# Designing a minibinder against YrbL

A loop tryptophan, flanked by hydrophobic helical residues, is the landmark of this site on YrbL, a PhoP regulatory network protein from Gammaproteobacteria.

Target sequence: MYRLVSANEIAHGNDRAIFRHPERPGCCIKVPRFPERGSQQNEREKVYFENLLRRGMVDWRHVPAYYGTVATDQGEGLVFDLISDADGQVSSTIRQYRQRDETAWLETQAFSDELQRLYLYLRDNWIVPSDINDRNIVCQRLADGTQRLWLIDGVSNPDFMPLANIWPWFARQKIDRRMKRFFTKLTASGLLPEAEREELLRSVQ

Starting binder, 72 residues: GPYIMTEDEKAKMHILVEEYLAQGKELDDLIAYYEKVLQDPNMSDEEKRVLRAMIAFLKVESFKDKIRRGAQ

Folding the sequences together gives this model.
Amino acid sequence: MYRLVSANEIAHGNDRAIFRHPERPGCCIKVPRFPERGSQQNEREKVYFENLLRRGMVDWRHVPAYYGTVATDQGEGLVFDLISDADGQVSSTIRQYRQRDETAWLETQAFSDELQRLYLYLRDNWIVPSDINDRNIVCQRLADGTQRLWLIDGVSNPDFMPLANIWPWFARQKIDRRMKRFFTKLTASGLLPEAEREELLRSVQ
Amino acid sequence: GPYIMTEDEKAKMHILVEEYLAQGKELDDLIAYYEKVLQDPNMSDEEKRVLRAMIAFLKVESFKDKIRRGAQ
Repeated sequence: MYRLVSANEIAHGNDRAIFRHPERPGCCIKVPRFPERGSQQNEREKVYFENLLRRGMVDWRHVPAYYGTVATDQGEGLVFDLISDADGQVSSTIRQYRQRDETAWLETQAFSDELQRLYLYLRDNWIVPSDINDRNIVCQRLADGTQRLWLIDGVSNPDFMPLANIWPWFARQKIDRRMKRFFTKLTASGLLPEAEREELLRSVQ
Repeated sequence: GPYIMTEDEKAKMHILVEEYLAQGKELDDLIAYYEKVLQDPNMSDEEKRVLRAMIAFLKVESFKDKIRRGAQ
């Protein structure tokens, strides 16, 4: 059983808290925000990610790799890769970059290219995002000066998986609709120029 | 016209049902979820036909499961 200390807390929301793994560098543990209540998000992600492993998922280029569950003093925790920049800092969400007014790189072709890579990755792996927004995507800054986008949350919908597993094109159509809506929101907020959004959507046809 | 499942699709549906029931879950909850999905105004006619066929399959399996449990 791991003891989770506040010094290792990375973030929390209404339902979950995220801690650095006390023994595995490069991993984090997601636990219920309030252990006595549990976490619906953890239960849904547990089922979803275990299904991905059963499906033979080995390509973890844009969704943090899942390593199973551990017992903690704050309830059952889910173990994932912790996405960090080359300098060792935990990668920031798109929302955090906006809040810090550090968005010049978001208006570049490099960002549009990474959005395309994330989109095609979700399609290639039949991963339907349940909630895709600027709080659920981090931008990892790599040592070579390039960037990689990661969907760190909002990926779990185990009740939809049976439909998508039998008819994969259902997953494709849901992914397409949700990504188009997300790109529209990015354009409306000034983060994805209209011309780049149109090129991006054309390139994934 | 109604969507006609292939034999491979039916086999996958039977495996799904067996796994779901083995977890102690109720097929009626899954049916209710998919009936809500069917109400999505952005769903194409083709998508609706496939989803209706899936729901119909699940309803038959839910009925069989309830008969099996009542017979025990």

Every structure and binding effect here is a computed guess, and none was measured. Each variant was built on the best design so far, the incumbent, and ranked against it. All substitutions were in the binder, and residues numbered 157 or higher belong to the target.

## The D159 edge and the hydrophobic center

The first variant examined K to R at positions 25 and 48, where neither lysine had a steady target contact. Predicted binding was enhanced, and both were kept. Loop residue R25 formed a salt bridge with D159 while R48 stayed unengaged, so the bridge is a plausible, though unisolated, cause.

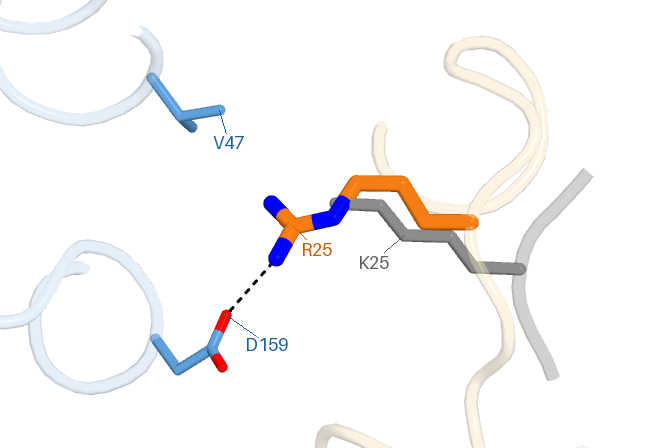
K to R at position 25 near target V47 and D159, with the old side chain gray, the new one orange and target residues blue. The close-ups each come from a single predicted structure, whose polar contacts are dashed; the text follows the consensus of the predictions, so the two can differ.

In helix 1, E to I at position 9 came with L to E at position 16. E9 had touched I166 and hydrogen-bonded to W167, and L16 had rested on P162. Introducing the pair sharply decreased predicted affinity. No reliable pose emerged, perhaps because a hydrogen bond was removed and a charge placed against a nonpolar surface.

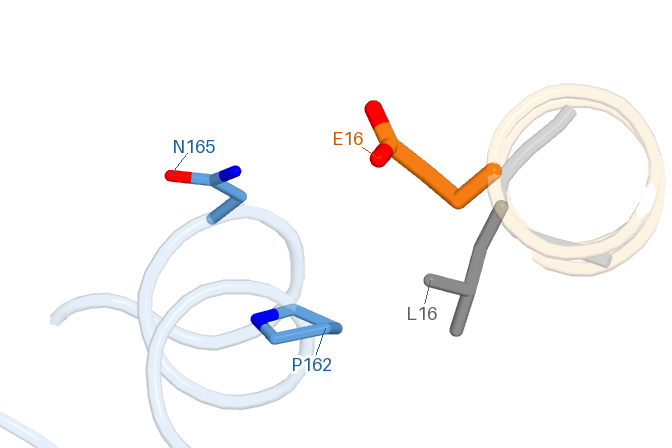
L to E at position 16, laid onto the earlier pose, with target P162 and N165.

Next came L to I at position 16, against P162, and M to V at position 54, against P162, L163 and W167. The modelled complex was tighter, and this became the incumbent. I16 now reached I166 as well, while V54 kept L163 and W167. Binder S44 gained a hydrogen bond to Q173, and Y34 lost one to the L163 backbone. Compact, branched side chains may fit this patch better.

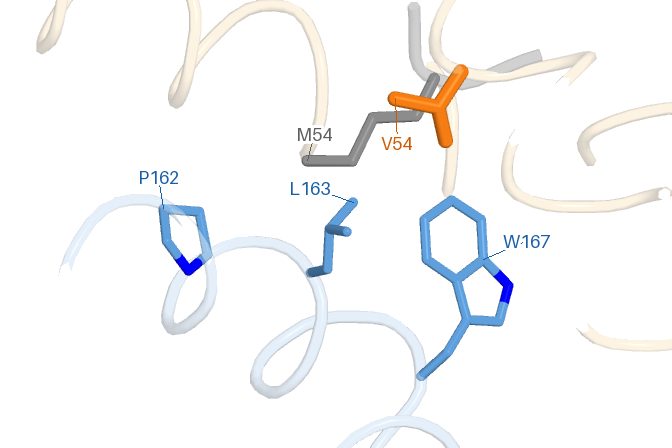
M to V at position 54, with target P162, L163 and W167.

M to V at position 5 and K to Y at position 12 altered residues lying on W167 and I166, respectively. Predicted binding was greatly diminished. The binder could not be placed with confidence, so a valine too short or a tyrosine too bulky remains conjecture.

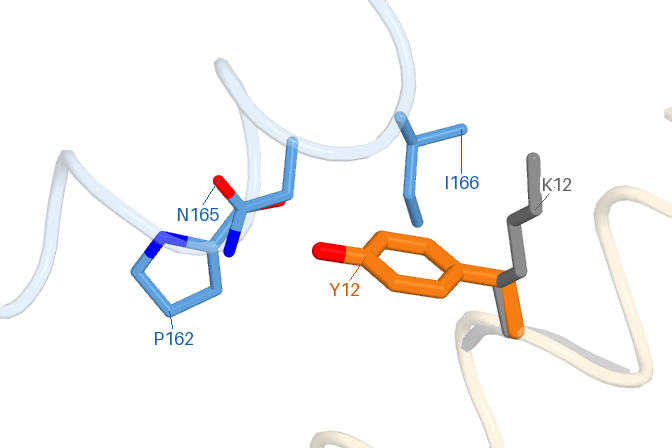
K to Y at position 12, laid onto the earlier pose, with target P162, N165 and I166.

## Helices 2 and 3 and their connecting loop

Y to K at position 34 was paired with N to D at position 42. Y34 had touched L163 and hydrogen-bonded to the D159 backbone, while N42 only grazed R177. Introducing them greatly decreased computed affinity. K34 bridged to D159 but sat near the like-charged K174, and R25 lost its bridge. D42 met R177 and paired with R181. Disruption around D159 probably outweighed the new charge pairs.

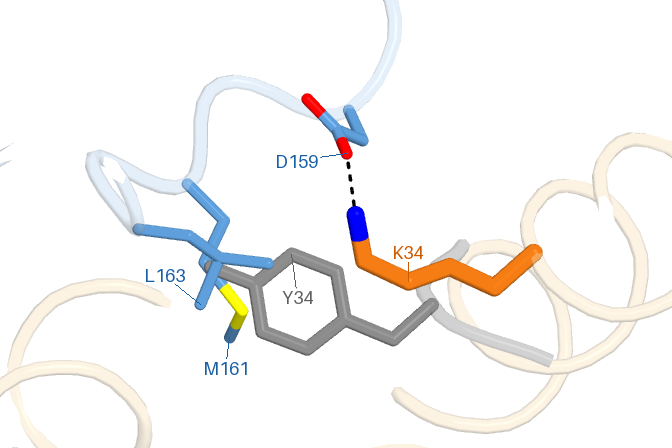
Y to K at position 34, with target D159, M161 and L163.

Another variant combined N to T at position 42, beside R177, with E to L at position 47. E47 had lain against W169, F170 and Q173 and formed a salt bridge with R177. The predicted complex was far looser. L47 kept the packing without the bridge, T42 made a backbone hydrogen bond with Q173, and binder S44, E46 and V50 lost contacts. The charge at position 47 seemed to matter.

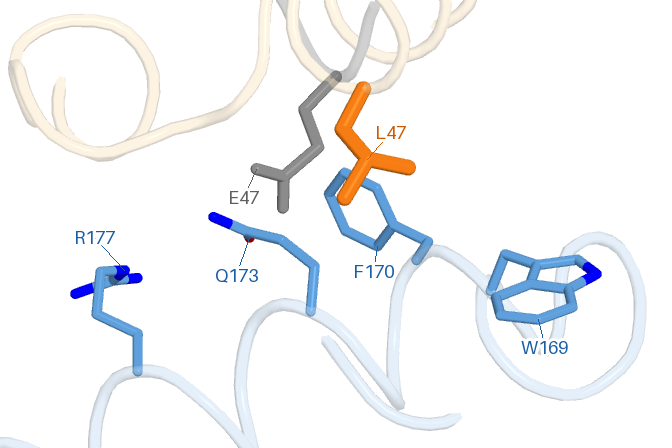
E to L at position 47, with target W169, F170, Q173 and R177.

L to P at position 30 and L to A at position 51 were examined together. L30 had leaned on D159, and L51 had brushed L163 and F170. Modelled binding was much diminished. The binder shifted, bringing P30 onto F160 and M161 and breaking the R25 bridge, while A51 skimmed W169 and F170. Proline may have distorted helix 2, and alanine may have left a cavity.

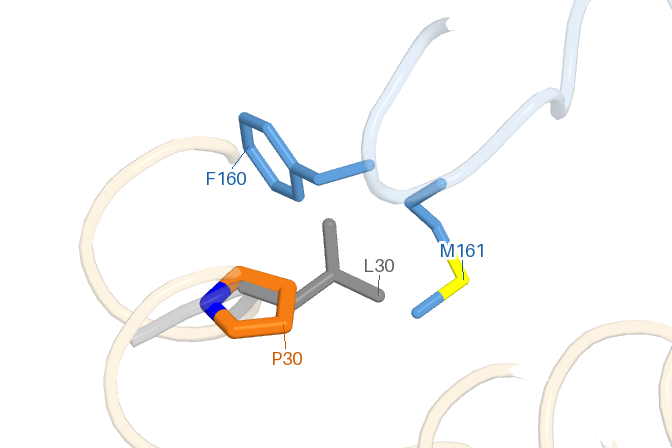
L to P at position 30, with the old binder laid onto the new pose, beside target F160 and M161.

## Helices 1 and 2, facing W167 and D159

E to I at position 9 returned, now with Y to H at position 33. E9 had engaged I166 and W167, and Y33 had covered N157, D159 and F160. The pair decreased predicted affinity severely. With no dependable pose, there were no contacts to explain why.

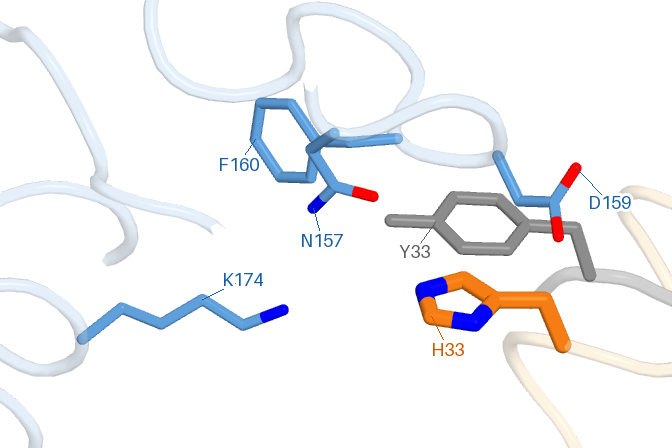
Y to H at position 33, with target N157, D159, F160 and K174.

E to F at position 9 and Y to I at position 34 replaced the hydrogen-bond partners of W167 and the D159 backbone. The complex was expected to be far looser. Again the pose was uncertain, but neither new side chain can form those bonds, which suggests that hydrophobic bulk was not enough.

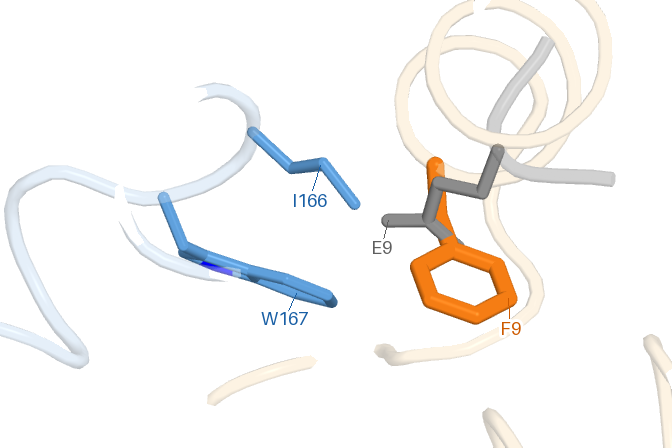
E to F at position 9, with target I166 and W167.

Y to D at position 20 and L to R at position 30 changed two neighbors of D159, the tyrosine only a glancing one. Computed binding was greatly diminished. In a different pose, R30 made a salt bridge and a backbone hydrogen bond to D159, while D20 grazed P162. The added charges may have been incompatible with the original fit.

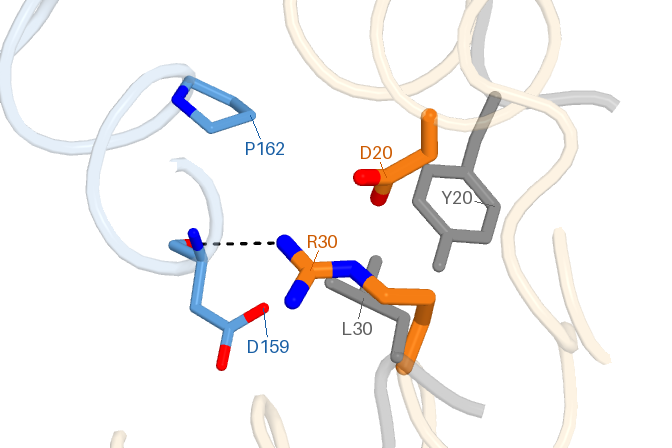
L to R at position 30 and Y to D at position 20, with target D159 and P162.

## The flanks at D159, I166 and W169

L to R at position 30, against D159, was also tried with E to Y at position 47, the partner of W169, F170, Q173 and R177. Introducing both lowered predicted affinity steeply. The pose shifted, leaving R30 on M161, Y47 on W169 alone and R25 without its bridge. Every variant replacing L30 moved the binder, hinting that leucine helped seat it.

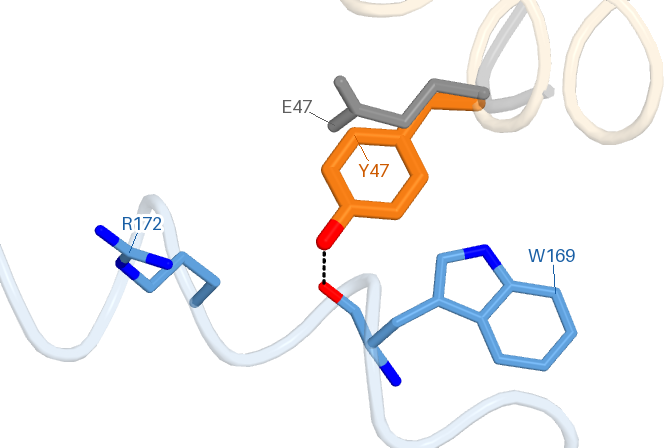
E to Y at position 47, with the old binder laid onto the new pose, beside target W169 and R172.

K to R at position 12, on I166, accompanied the same E to Y at position 47, opposite R177. The modelled complex was much looser. R12 kept I166 and added a hydrogen bond to the N165 backbone. Y47 retained W169, F170 and Q173 but, like leucine, lacked the R177 bridge, a likely shared cause.

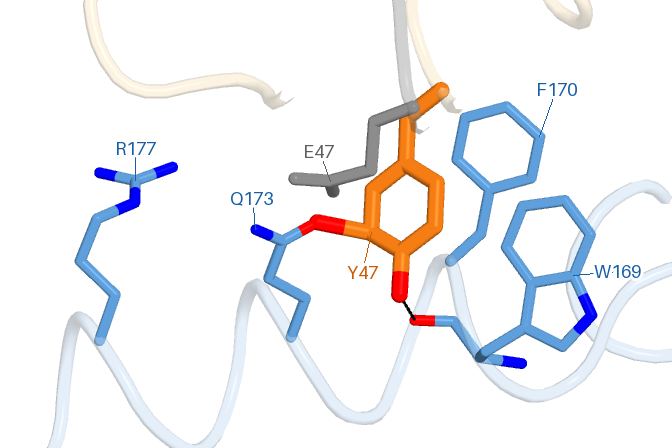
E to Y at position 47, with target W169, F170, Q173 and R177.

K to G at position 12 and R to A at position 25 changed the residues contacting I166 and D159, respectively. Predicted binding was strongly diminished. G12 hardly reached I166, I16 lost it too, and A25 had no lasting contact. Lost packing, the missing salt bridge and glycine's flexibility in a helix could all have contributed.

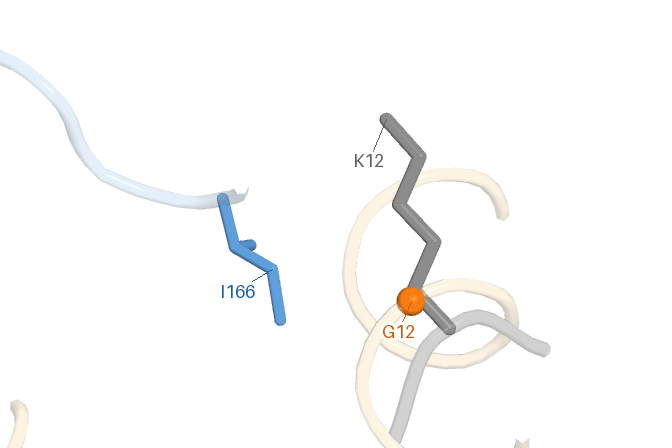
K to G at position 12, with target I166.

## The loop beside R177 and R181

N to D at position 42, which had grazed R177, was combined with E to K at position 46, which had rested on W169. Introducing them increased predicted affinity, and both were carried forward. D42 bridged to R181, binder D40 gained a bridge to R178, and K46 stayed on W169. A more acidic loop plausibly suited these arginines, though K46 may share the credit. D42 had also appeared alongside K34, which points to that lysine as the earlier liability.

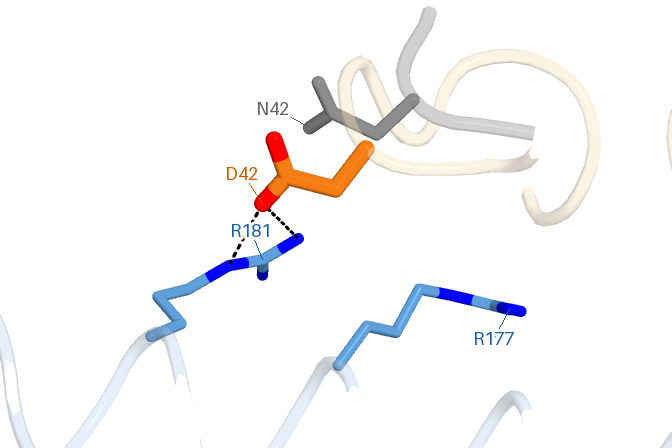
N to D at position 42, with target R177 and R181.

## Position 33 and the F160 surface

E to H at position 9 came with Y to L at position 33. E9 had engaged I166 and W167, and Y33 had spanned N157, D159 and F160. The predicted complex was looser than the incumbent's. H9 kept both neighbors but not the hydrogen bond, L33 touched only D159, and D40 lost R178. Any of these losses could account for the drop.

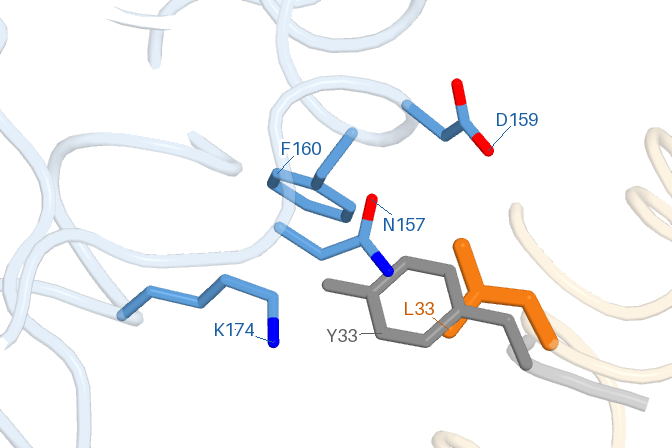
Y to L at position 33, with target N157, D159, F160 and K174.

Y to K at position 33, on that same surface, was examined with K to E at position 46, a reversion beside W169. Computed binding was greatly diminished. K33 bridged to D159 without the ring's packing, and E46 still touched W169. Binder D40 lost its bridges to R177 and R178, and E47 lost W169. A new charge pair apparently could not make up for these losses.

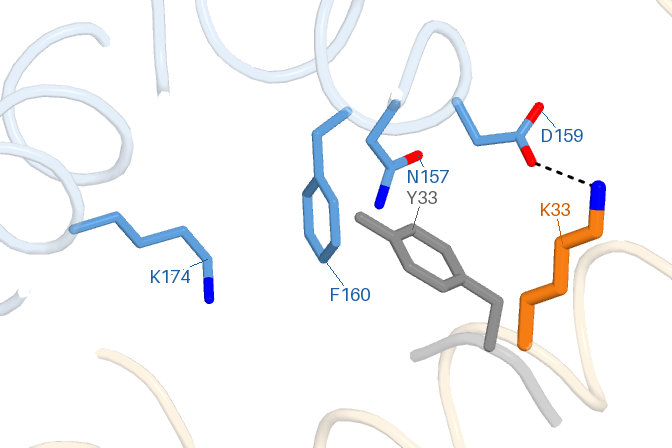
Y to K at position 33, with target N157, D159, F160 and K174.

## The whole interface

The best design carried I16, R25, D42, K46, R48 and V54. It ranked far above the start in predicted binding, with a confidently modelled interface.

Final sequence: GPYIMTEDEKAKMHIIVEEYLAQGRELDDLIAYYEKVLQDPDMSDKERRVLRAVIAFLKVESFKDKIRRGAQ

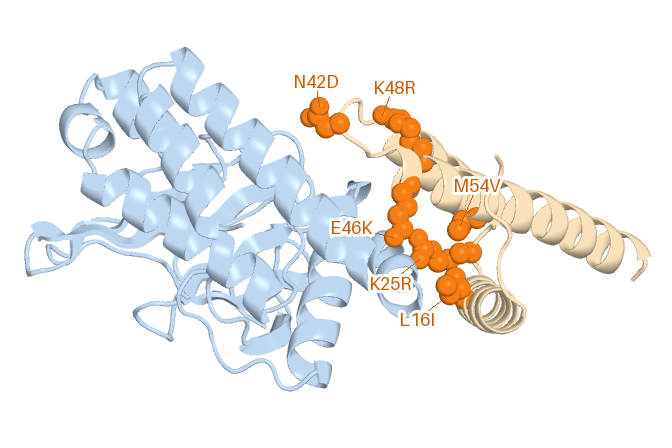
The final complex, with the target pale blue, the binder pale orange and side chains that differ from the start as orange spheres.

Because substitutions came in pairs, preferences at single positions are inferences. The predictions favor nonpolar cover over target P162, L163, I166, W167 and F170, supplied by binder M5, M13, I16, V50, V54 and the long side chain of K12, with E9 hydrogen-bonding to W167. Around target D159, they favor arginine at position 25, leucine at 30 and tyrosines at 33 and 34. Opposite target R177, R178 and R181, they favor acids at positions 40, 42 and 47.

They argue against nonpolar residues at positions 9 and 47, a charge at 16, glycine or proline in the contacting helices, and trading the packing at 30, 33 or 34 for another salt bridge to D159.